# Designing a minibinder for a carrier domain

How can a small helical protein cover a hydrophobic patch that is interspersed with negative charge? That is the problem posed by this site on a carrier domain-containing protein from a Verrucomicrobiota bacterium, where leucines and methionines lie among aspartates and a glutamate. All structures and binding outcomes here are computed predictions, not measurements.

Target sequence: MPTELTDEQIKKVNHEFRRCREGTAEAIINLRRTGDTALIPEILRGIVWRYVRPEAREQVEKASLETPLSALGMDSLMMLEVVLDVQDALDVTVEDAELRRVKTFNDVSELLMQRFTEIHQAA

Starting binder: PKVTTPSDARRAVRLYWAAAGDREKHRRIVDALRQAYDEHADNSPASVALRQEILQQHANFLAGKQ

This is the structural model for those sequences.
Amino acid sequence: MPTELTDEQIKKVNHEFRRCREGTAEAIINLRRTGDTALIPEILRGIVWRYVRPEAREQVEKASLETPLSALGMDSLMMLEVVLDVQDALDVTVEDAELRRVKTFNDVSELLMQRFTEIHQAA
Amino acid sequence: PKVTTPSDARRAVRLYWAAAGDREKHRRIVDALRQAYDEHADNSPASVALRQEILQQHANFLAGKQ
Repeated sequence: MPTELTDEQIKKVNHEFRRCREGTAEAIINLRRTGDTALIPEILRGIVWRYVRPEAREQVEKASLETPLSALGMDSLMMLEVVLDVQDALDVTVEDAELRRVKTFNDVSELLMQRFTEIHQAA
Repeated sequence: PKVTTPSDARRAVRLYWAAAGDREKHRRIVDALRQAYDEHADNSPASVALRQEILQQHANFLAGKQ
């Protein structure tokens, strides 16, 4: 688990996640520095915020973790885009069978926390 | 993959799920689907059919349907 990031790595994250909710790139950088998986729910929320229609963004900011992802106006293509961005943000790969079981923010967050731990903190 | 017809979309979605664990292939396929979706945003019957197919095929795979 790297705890130090180069200036180039920081610039890449800031660029790749520039369209997400304010604070998302910073949270990703903090996750990579510390391994603090408690940051993952807010990273997920910030990525979802990017993809929903502008009128749904306040709902995304206020949504409880038990909110179904479908209730936020996400279609299946948006869901794929979110998954790809999350995998890049966390540097993880999520299996498709796992994706079939998730329905809420909490389902996705718990899956991601588990995968992040398994991939980056197993040693 | 280039996506211009519903048949192209069905093939692309199948390739997506066949490439499990390959983030680069997944990104390329999703980018092609998004491009096709956005380039066919008009209300012509062909464009509506393509957009509906893109969304339906992936939703079916997520739900475990064929």

Every mutation is in the binder. Each variant is made from, and compared with, the best design so far, initially the starting binder.

## p.Val13Met and p.His58Ser

Q: What happens when p.Val13Met in helix 1 accompanies p.His58Ser in helix 3?

A: The pair is predicted to be severely damaging. Binder Val13 has no steady target contact, while His58 rests against target Ser76 and Leu80. The variant cannot be placed reliably on the target, so contacts offer no explanation.

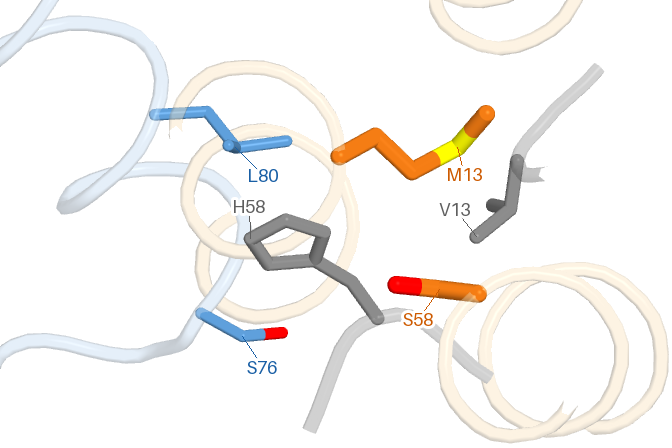
Mutations p.His58Ser and p.Val13Met overlaid on the earlier pose, with old side chains gray, new ones orange, and target Ser76 and Leu80 blue. Here and below, any dashes link polar atoms that lie close in one sampled model; the text counts only contacts that most of the models share.

## p.Ser7Glu

Q: Does adding a negative charge to helix 1 through p.Ser7Glu matter?

A: It is predicted to be tolerated, without benefit, and is not kept. Neither side chain makes steady contact with the target.

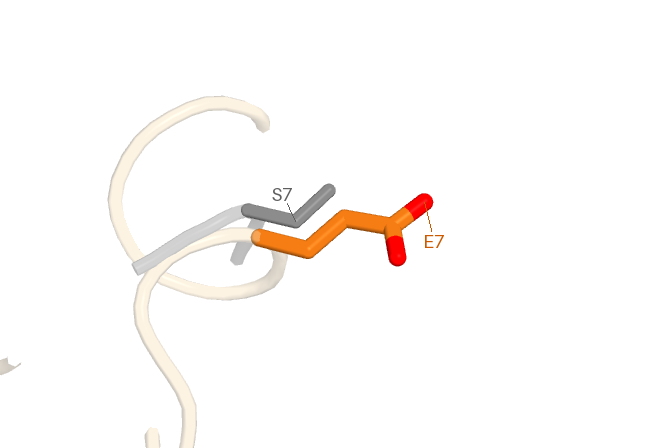
Mutation p.Ser7Glu, with no target residue near enough to draw.

## p.Val30Asp and p.Phe61Arg

Q: How do p.Val30Asp in helix 2 and p.Phe61Arg in helix 3 fare?

A: Together they are predicted to be highly damaging. Binder Val30 nestles among target Leu80, Glu81 and Leu84, and binder Phe61 makes a backbone hydrogen bond with target Arg100. No reliable pose emerges for the variant. A carboxylate between leucines and a glutamate is plausibly costly, though neither mutation is isolated.

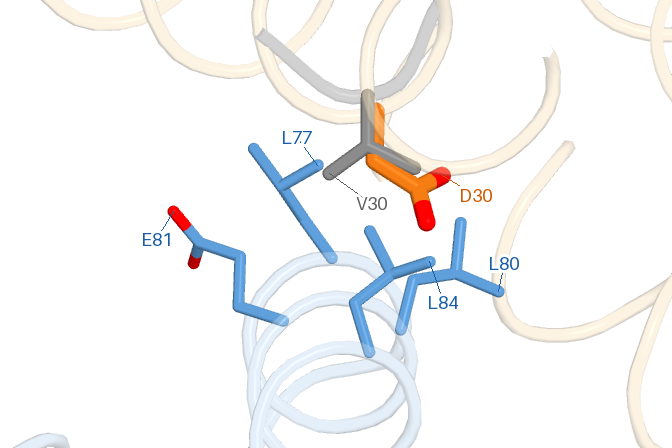
Mutation p.Val30Asp overlaid on the earlier pose, beside target Leu77, Leu80, Glu81 and Leu84.

## p.Arg27Asn and p.Val30Ile

Q: What follows from p.Arg27Asn and p.Val30Ile, both in helix 2?

A: This variant is predicted to be severely damaging, and its placement is uncertain. Binder Arg27 lies against target Leu84 and forms salt bridges with Asp85 and Asp88. Neutral asparagine cannot supply those bridges, and isoleucine may crowd the space that valine fills; either could be responsible.

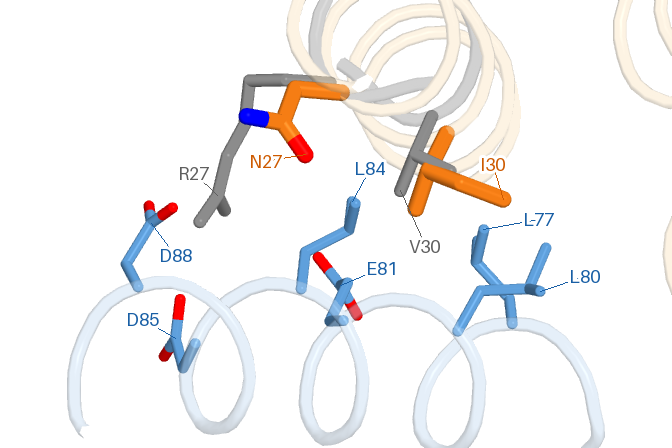
Mutations p.Arg27Asn and p.Val30Ile overlaid on the earlier pose, near target Leu80, Glu81, Leu84, Asp85 and Asp88.

## p.Leu55Ile

Q: What does moving a side-chain branch with p.Leu55Ile do in helix 3?

A: The prediction is neutral, and leucine stays. Both isomers touch target Asp75 and make a backbone hydrogen bond with Ser76, so the branch position seems unimportant.

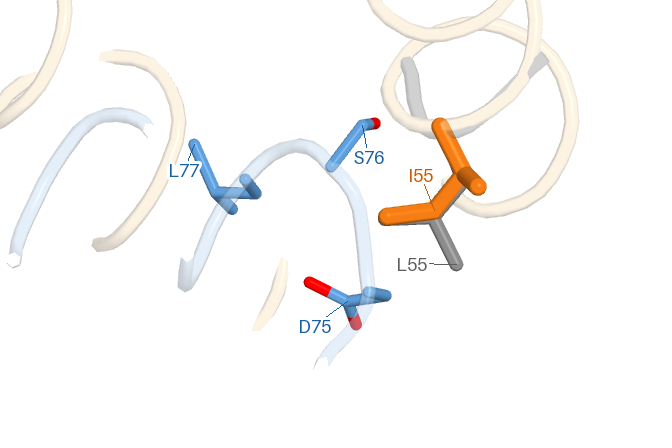
Mutation p.Leu55Ile beside target Asp75, Ser76 and Leu77.

## p.Ser7Glu and p.Tyr37Leu

Q: What if p.Ser7Glu is paired with p.Tyr37Leu in helix 2?

A: The combination is predicted to be damaging. Binder Tyr37 leans on target Leu77, which leucine only grazes. New contacts, including a salt bridge from binder Arg34 to target Asp75, do not compensate. Because p.Ser7Glu is neutral alone and still makes no steady contact, losing the aromatic ring is the likelier cause.

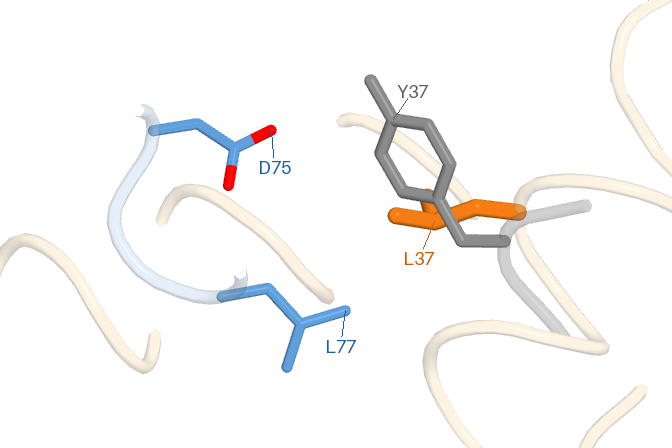
Mutation p.Tyr37Leu with target Asp75 and Leu77.

## p.Ile54Val and p.Phe61Met

Q: How does helix 3 take p.Ile54Val with p.Phe61Met?

A: These mutations are predicted to be damaging. Binder Ile54 brushes target Ser76 and Leu77, whereas the shorter valine has no steady contact. Binder Met61 meets target Leu80 but lacks the backbone hydrogen bond to Arg100, and binder Tyr16 leaves target Leu80. Each mutation's share is unknown.

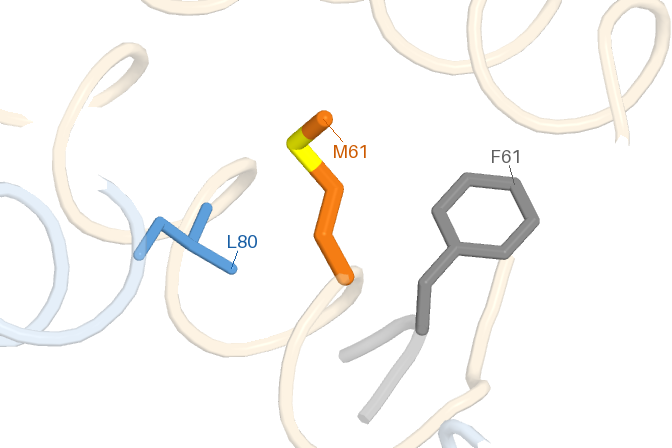
Mutation p.Phe61Met near target Leu80, with the old binder overlaid on the new pose.

## p.His58Ser

Q: What does p.His58Ser do alone?

A: It is predicted to be strongly advantageous, and this variant becomes the best design so far. Serine keeps histidine's contacts with target Ser76 and Leu80. Binder Trp17 shifts from target Asp96 to Arg100, binder Arg23 and Leu33 reach target Thr93 and Leu77 respectively, and binder Tyr16 leaves target Leu80. A smaller residue may let the helices settle more comfortably over the leucines.

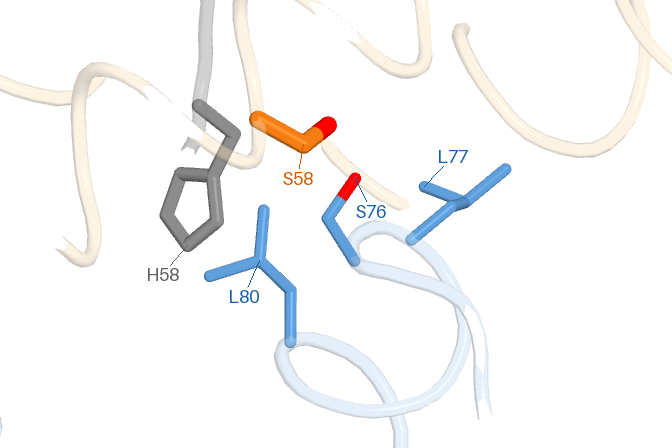
Mutation p.His58Ser facing target Ser76, Leu77 and Leu80.

## p.Gly64Gln

Q: What is the effect of p.Gly64Gln in the loop after helix 3?

A: It is predicted to be damaging. Both residues merely skim target Arg100, but binder Trp17 and Phe61 lose their contacts with that arginine, and binder Arg23 loses target Thr93. Glycine may permit a backbone shape that supports these contacts.

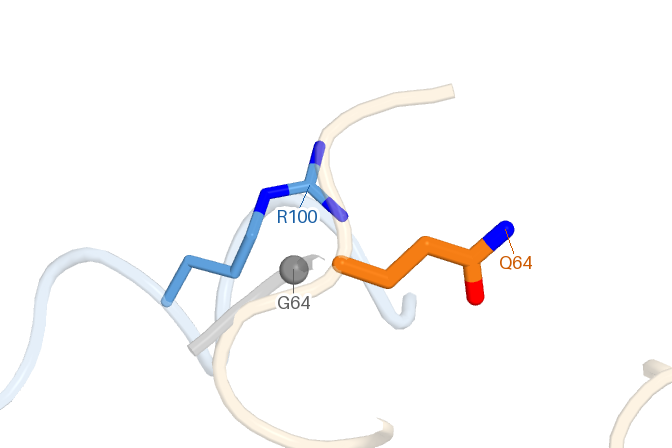
Mutation p.Gly64Gln near target Arg100.

## p.Ser47Gly

Q: Does p.Ser47Gly in helix 3 make a difference?

A: The mutation is predicted to be tolerated, with no gain, and is not carried forward. Neither residue steadily touches the target.

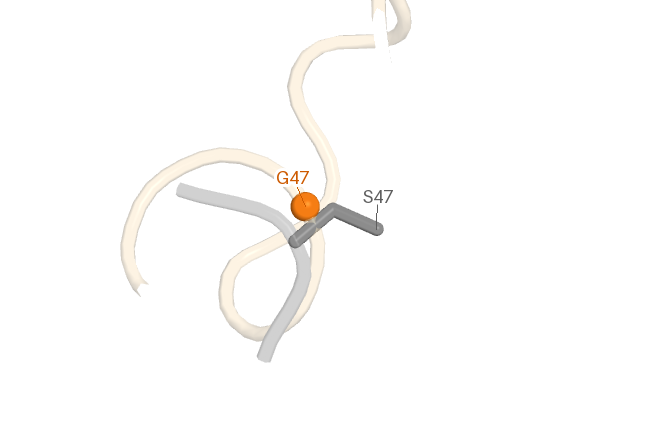
Mutation p.Ser47Gly, with no target residue within drawing range.

## p.Arg23Trp and p.Arg27His

Q: What comes of placing rings in helix 2 with p.Arg23Trp and p.Arg27His?

A: The exchange is predicted to be highly damaging. The arginines' salt bridges to target Asp85, Asp88 and Asp91 disappear, as do hydrogen bonds to the backbone of target Gln87 and Val92. Both rings touch target Leu84; tryptophan hydrogen-bonds to Asp91 and histidine to Asp88. These largely neutral partners probably suit the acidic cluster less well.

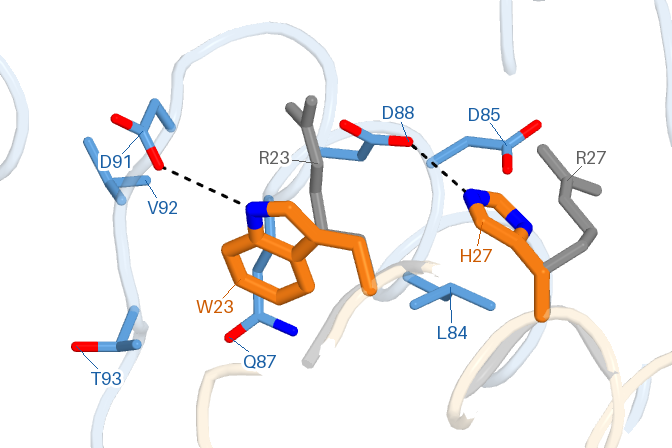
Mutations p.Arg23Trp and p.Arg27His near target Leu84, Asp85, Asp88 and Asp91, with the old binder overlaid on the new pose.

## p.Ser58Val and p.Ala63Ser

Q: How do p.Ser58Val and p.Ala63Ser perform in helix 3?

A: They are predicted to be tolerated, leaving the best design so far unchanged. Valine retains serine's contacts with target Ser76 and Leu80 and adds Leu77, while packing elsewhere is both gained and lost. Binder position 63 hardly reaches target Arg100 either way. The hydroxyl of binder Ser58 appears dispensable.

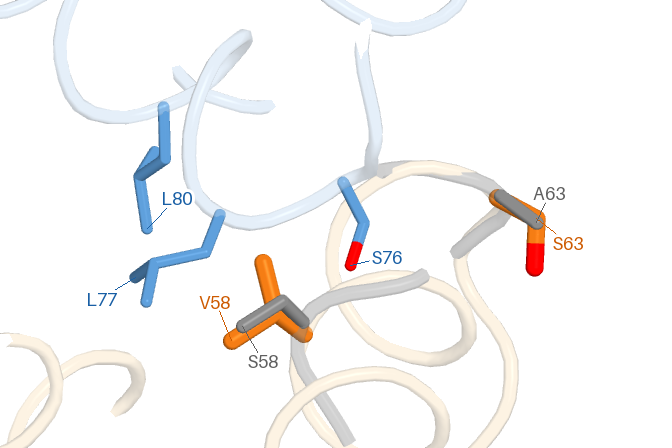
Mutations p.Ser58Val and p.Ala63Ser with target Ser76, Leu77 and Leu80.

## p.Val13Met and p.His26Arg

Q: What happens when p.Val13Met joins p.His26Arg in helix 2?

A: The pair is predicted to be advantageous, and both enter the best design so far. Binder His26 only grazes target Leu84 and Asp96, whereas arginine forms a salt bridge with Asp96. Binder Met13 just reaches target Leu80. Elsewhere, binder Arg23 gains a bridge to target Asp88, and binder Ile54 settles against target Leu77.

The added charge is a plausible cause, though not isolated. Binder Met13 and Ser58, predicted to be severely damaging together in the starting binder, now coexist, so context evidently matters.

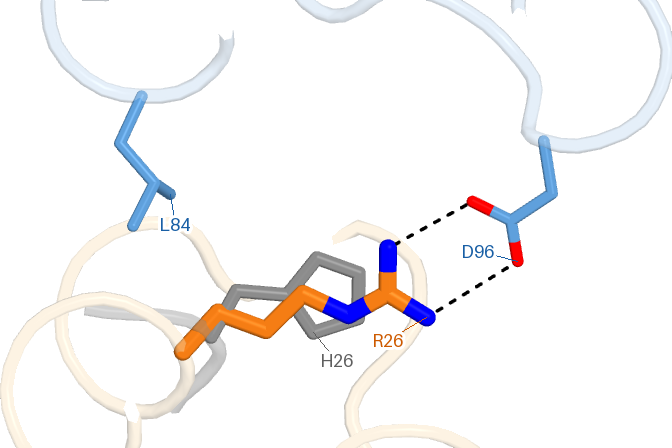
Mutation p.His26Arg with target Leu84 and Asp96.

## p.Arg26Glu

Q: What does reversing that charge with p.Arg26Glu do?

A: Reversal is predicted to be damaging. The bridge to target Asp96 vanishes, and glutamate scarcely meets target Leu84. Binder Trp17 and Arg23 also lose some packing. This supports a preference for positive charge opposite the aspartate.

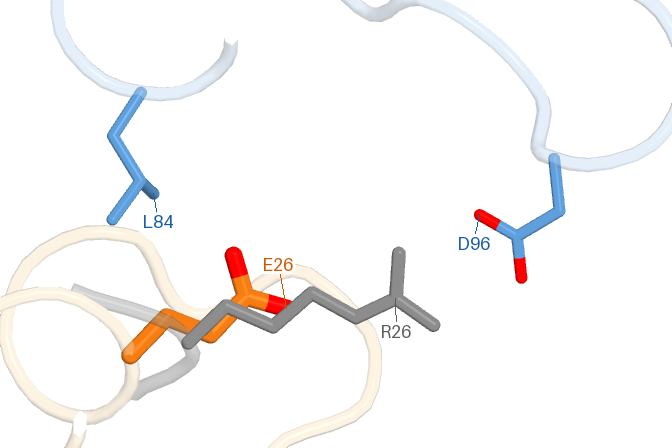
Mutation p.Arg26Glu with target Leu84 and Asp96.

## p.Leu55Tyr and p.Gly64Pro

Q: What results from p.Leu55Tyr together with p.Gly64Pro?

A: The variant is predicted to be damaging. Tyrosine keeps leucine's contacts and adds packing against target Ser76, while proline, like glycine, only skims target Arg100. Contacts do not explain the result, although proline may restrict the loop.

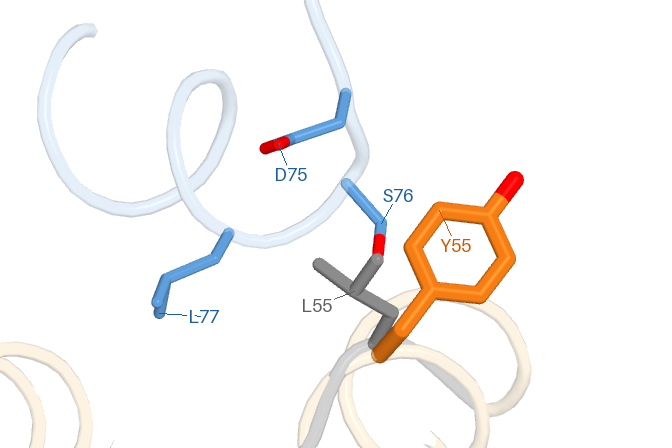
Mutation p.Leu55Tyr beside target Asp75, Ser76 and Leu77.

## p.Arg27Lys and p.Ser58Asp

Q: How does the binder respond to p.Arg27Lys with p.Ser58Asp?

A: The pair is predicted to be neutral and is not kept. Lysine preserves the salt bridges to target Asp85 and Asp88 but loses arginine's packing and hydrogen bond at Leu84, suggesting that charge matters most here. Binder Asp58 keeps serine's contacts with target Ser76 and Leu80 and adds Leu77.

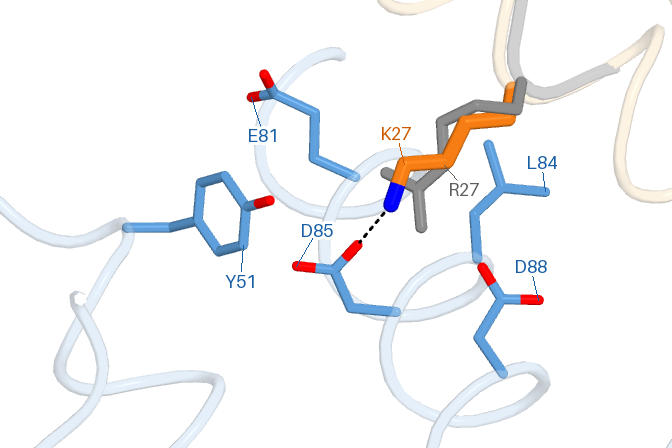
Mutation p.Arg27Lys near target Glu81, Leu84, Asp85 and Asp88.

## p.Arg23Tyr

Q: What does p.Arg23Tyr do in helix 2?

A: Tyrosine is predicted to be tolerated, though arginine is retained. Salt bridges to target Asp88 and Asp91 and hydrogen bonds to the target backbone give way to packing against Leu84 and Asp88. Binder Arg27 also loses its bridge to target Asp88. The ring's packing may offset these losses.

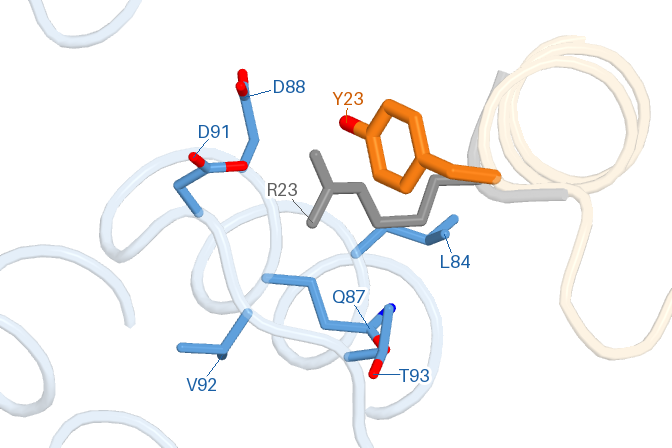
Mutation p.Arg23Tyr with target Leu84, Gln87, Asp88, Asp91 and Val92.

## p.Ile54Tyr and p.Ala59Ser

Q: What follows from p.Ile54Tyr and p.Ala59Ser in helix 3?

A: Together they are predicted to be damaging. Tyrosine loses isoleucine's contact with target Leu77, which binder Leu33 now touches. Serine makes a backbone hydrogen bond with target Ser76, which alanine only brushes. The lost isoleucine packing may outweigh these gains, but the mutations are not separated.

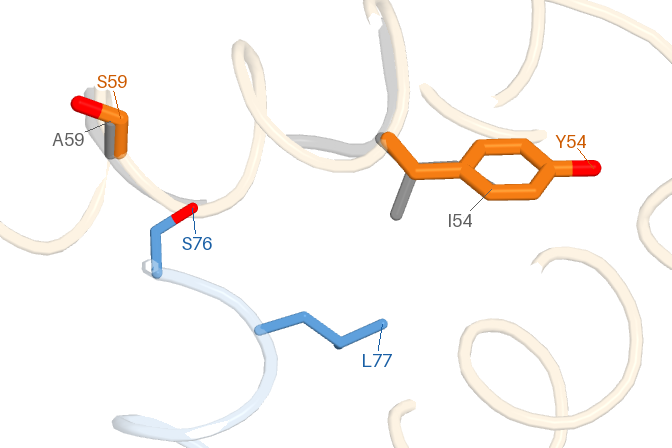
Mutations p.Ile54Tyr and p.Ala59Ser beside target Ser76 and Leu77.

## The resulting design

The best design overall carries p.Val13Met, p.His26Arg and p.His58Ser. It is predicted to be far better than the starting binder, and its interface is modelled with confidence.

Final binder: PKVTTPSDARRAMRLYWAAAGDREKRRRIVDALRQAYDEHADNSPASVALRQEILQQSANFLAGKQ

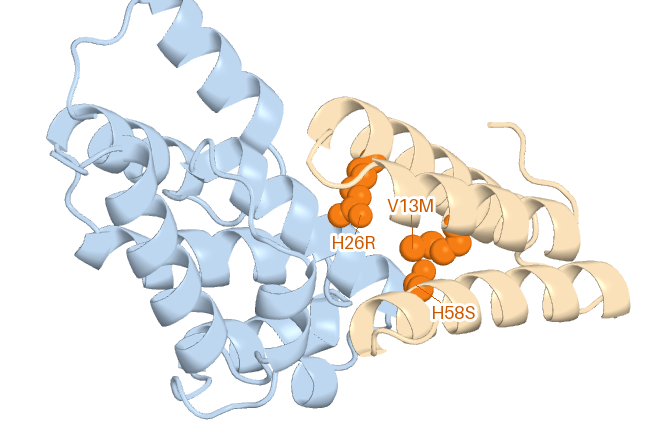
The final complex, with the target pale blue, the binder pale orange and side chains that differ from the start as orange spheres.

## What this target wants

The predictions favor a hydrophobic center flanked by positive charge. Binder Val30, Tyr37, Ile54, Phe61 and Leu62 cover target Leu77, Met79, Leu80 and Leu84. Binder position 58 suits a side chain smaller than histidine: serine gives the largest predicted gain, and valine and aspartate are tolerated in paired mutations.

Among the charges, binder Arg26 pairs with target Asp96, arginine or lysine at binder position 27 with target Asp85 and Asp88, and binder Arg34, never varied, with target Glu81. Binder position 23 accepts arginine or tyrosine. At the edges, binder Leu55 meets target Asp75 and Ser76, while binder Trp17 and Phe61 engage target Arg100.

In the binder, the predictions disfavor an acid at position 26, leucine at 37 and replacement of Gly64. Less certainly, since the evidence comes from paired mutations, they disfavor removing the charge at 27 or replacing Val30, Ile54 or Phe61.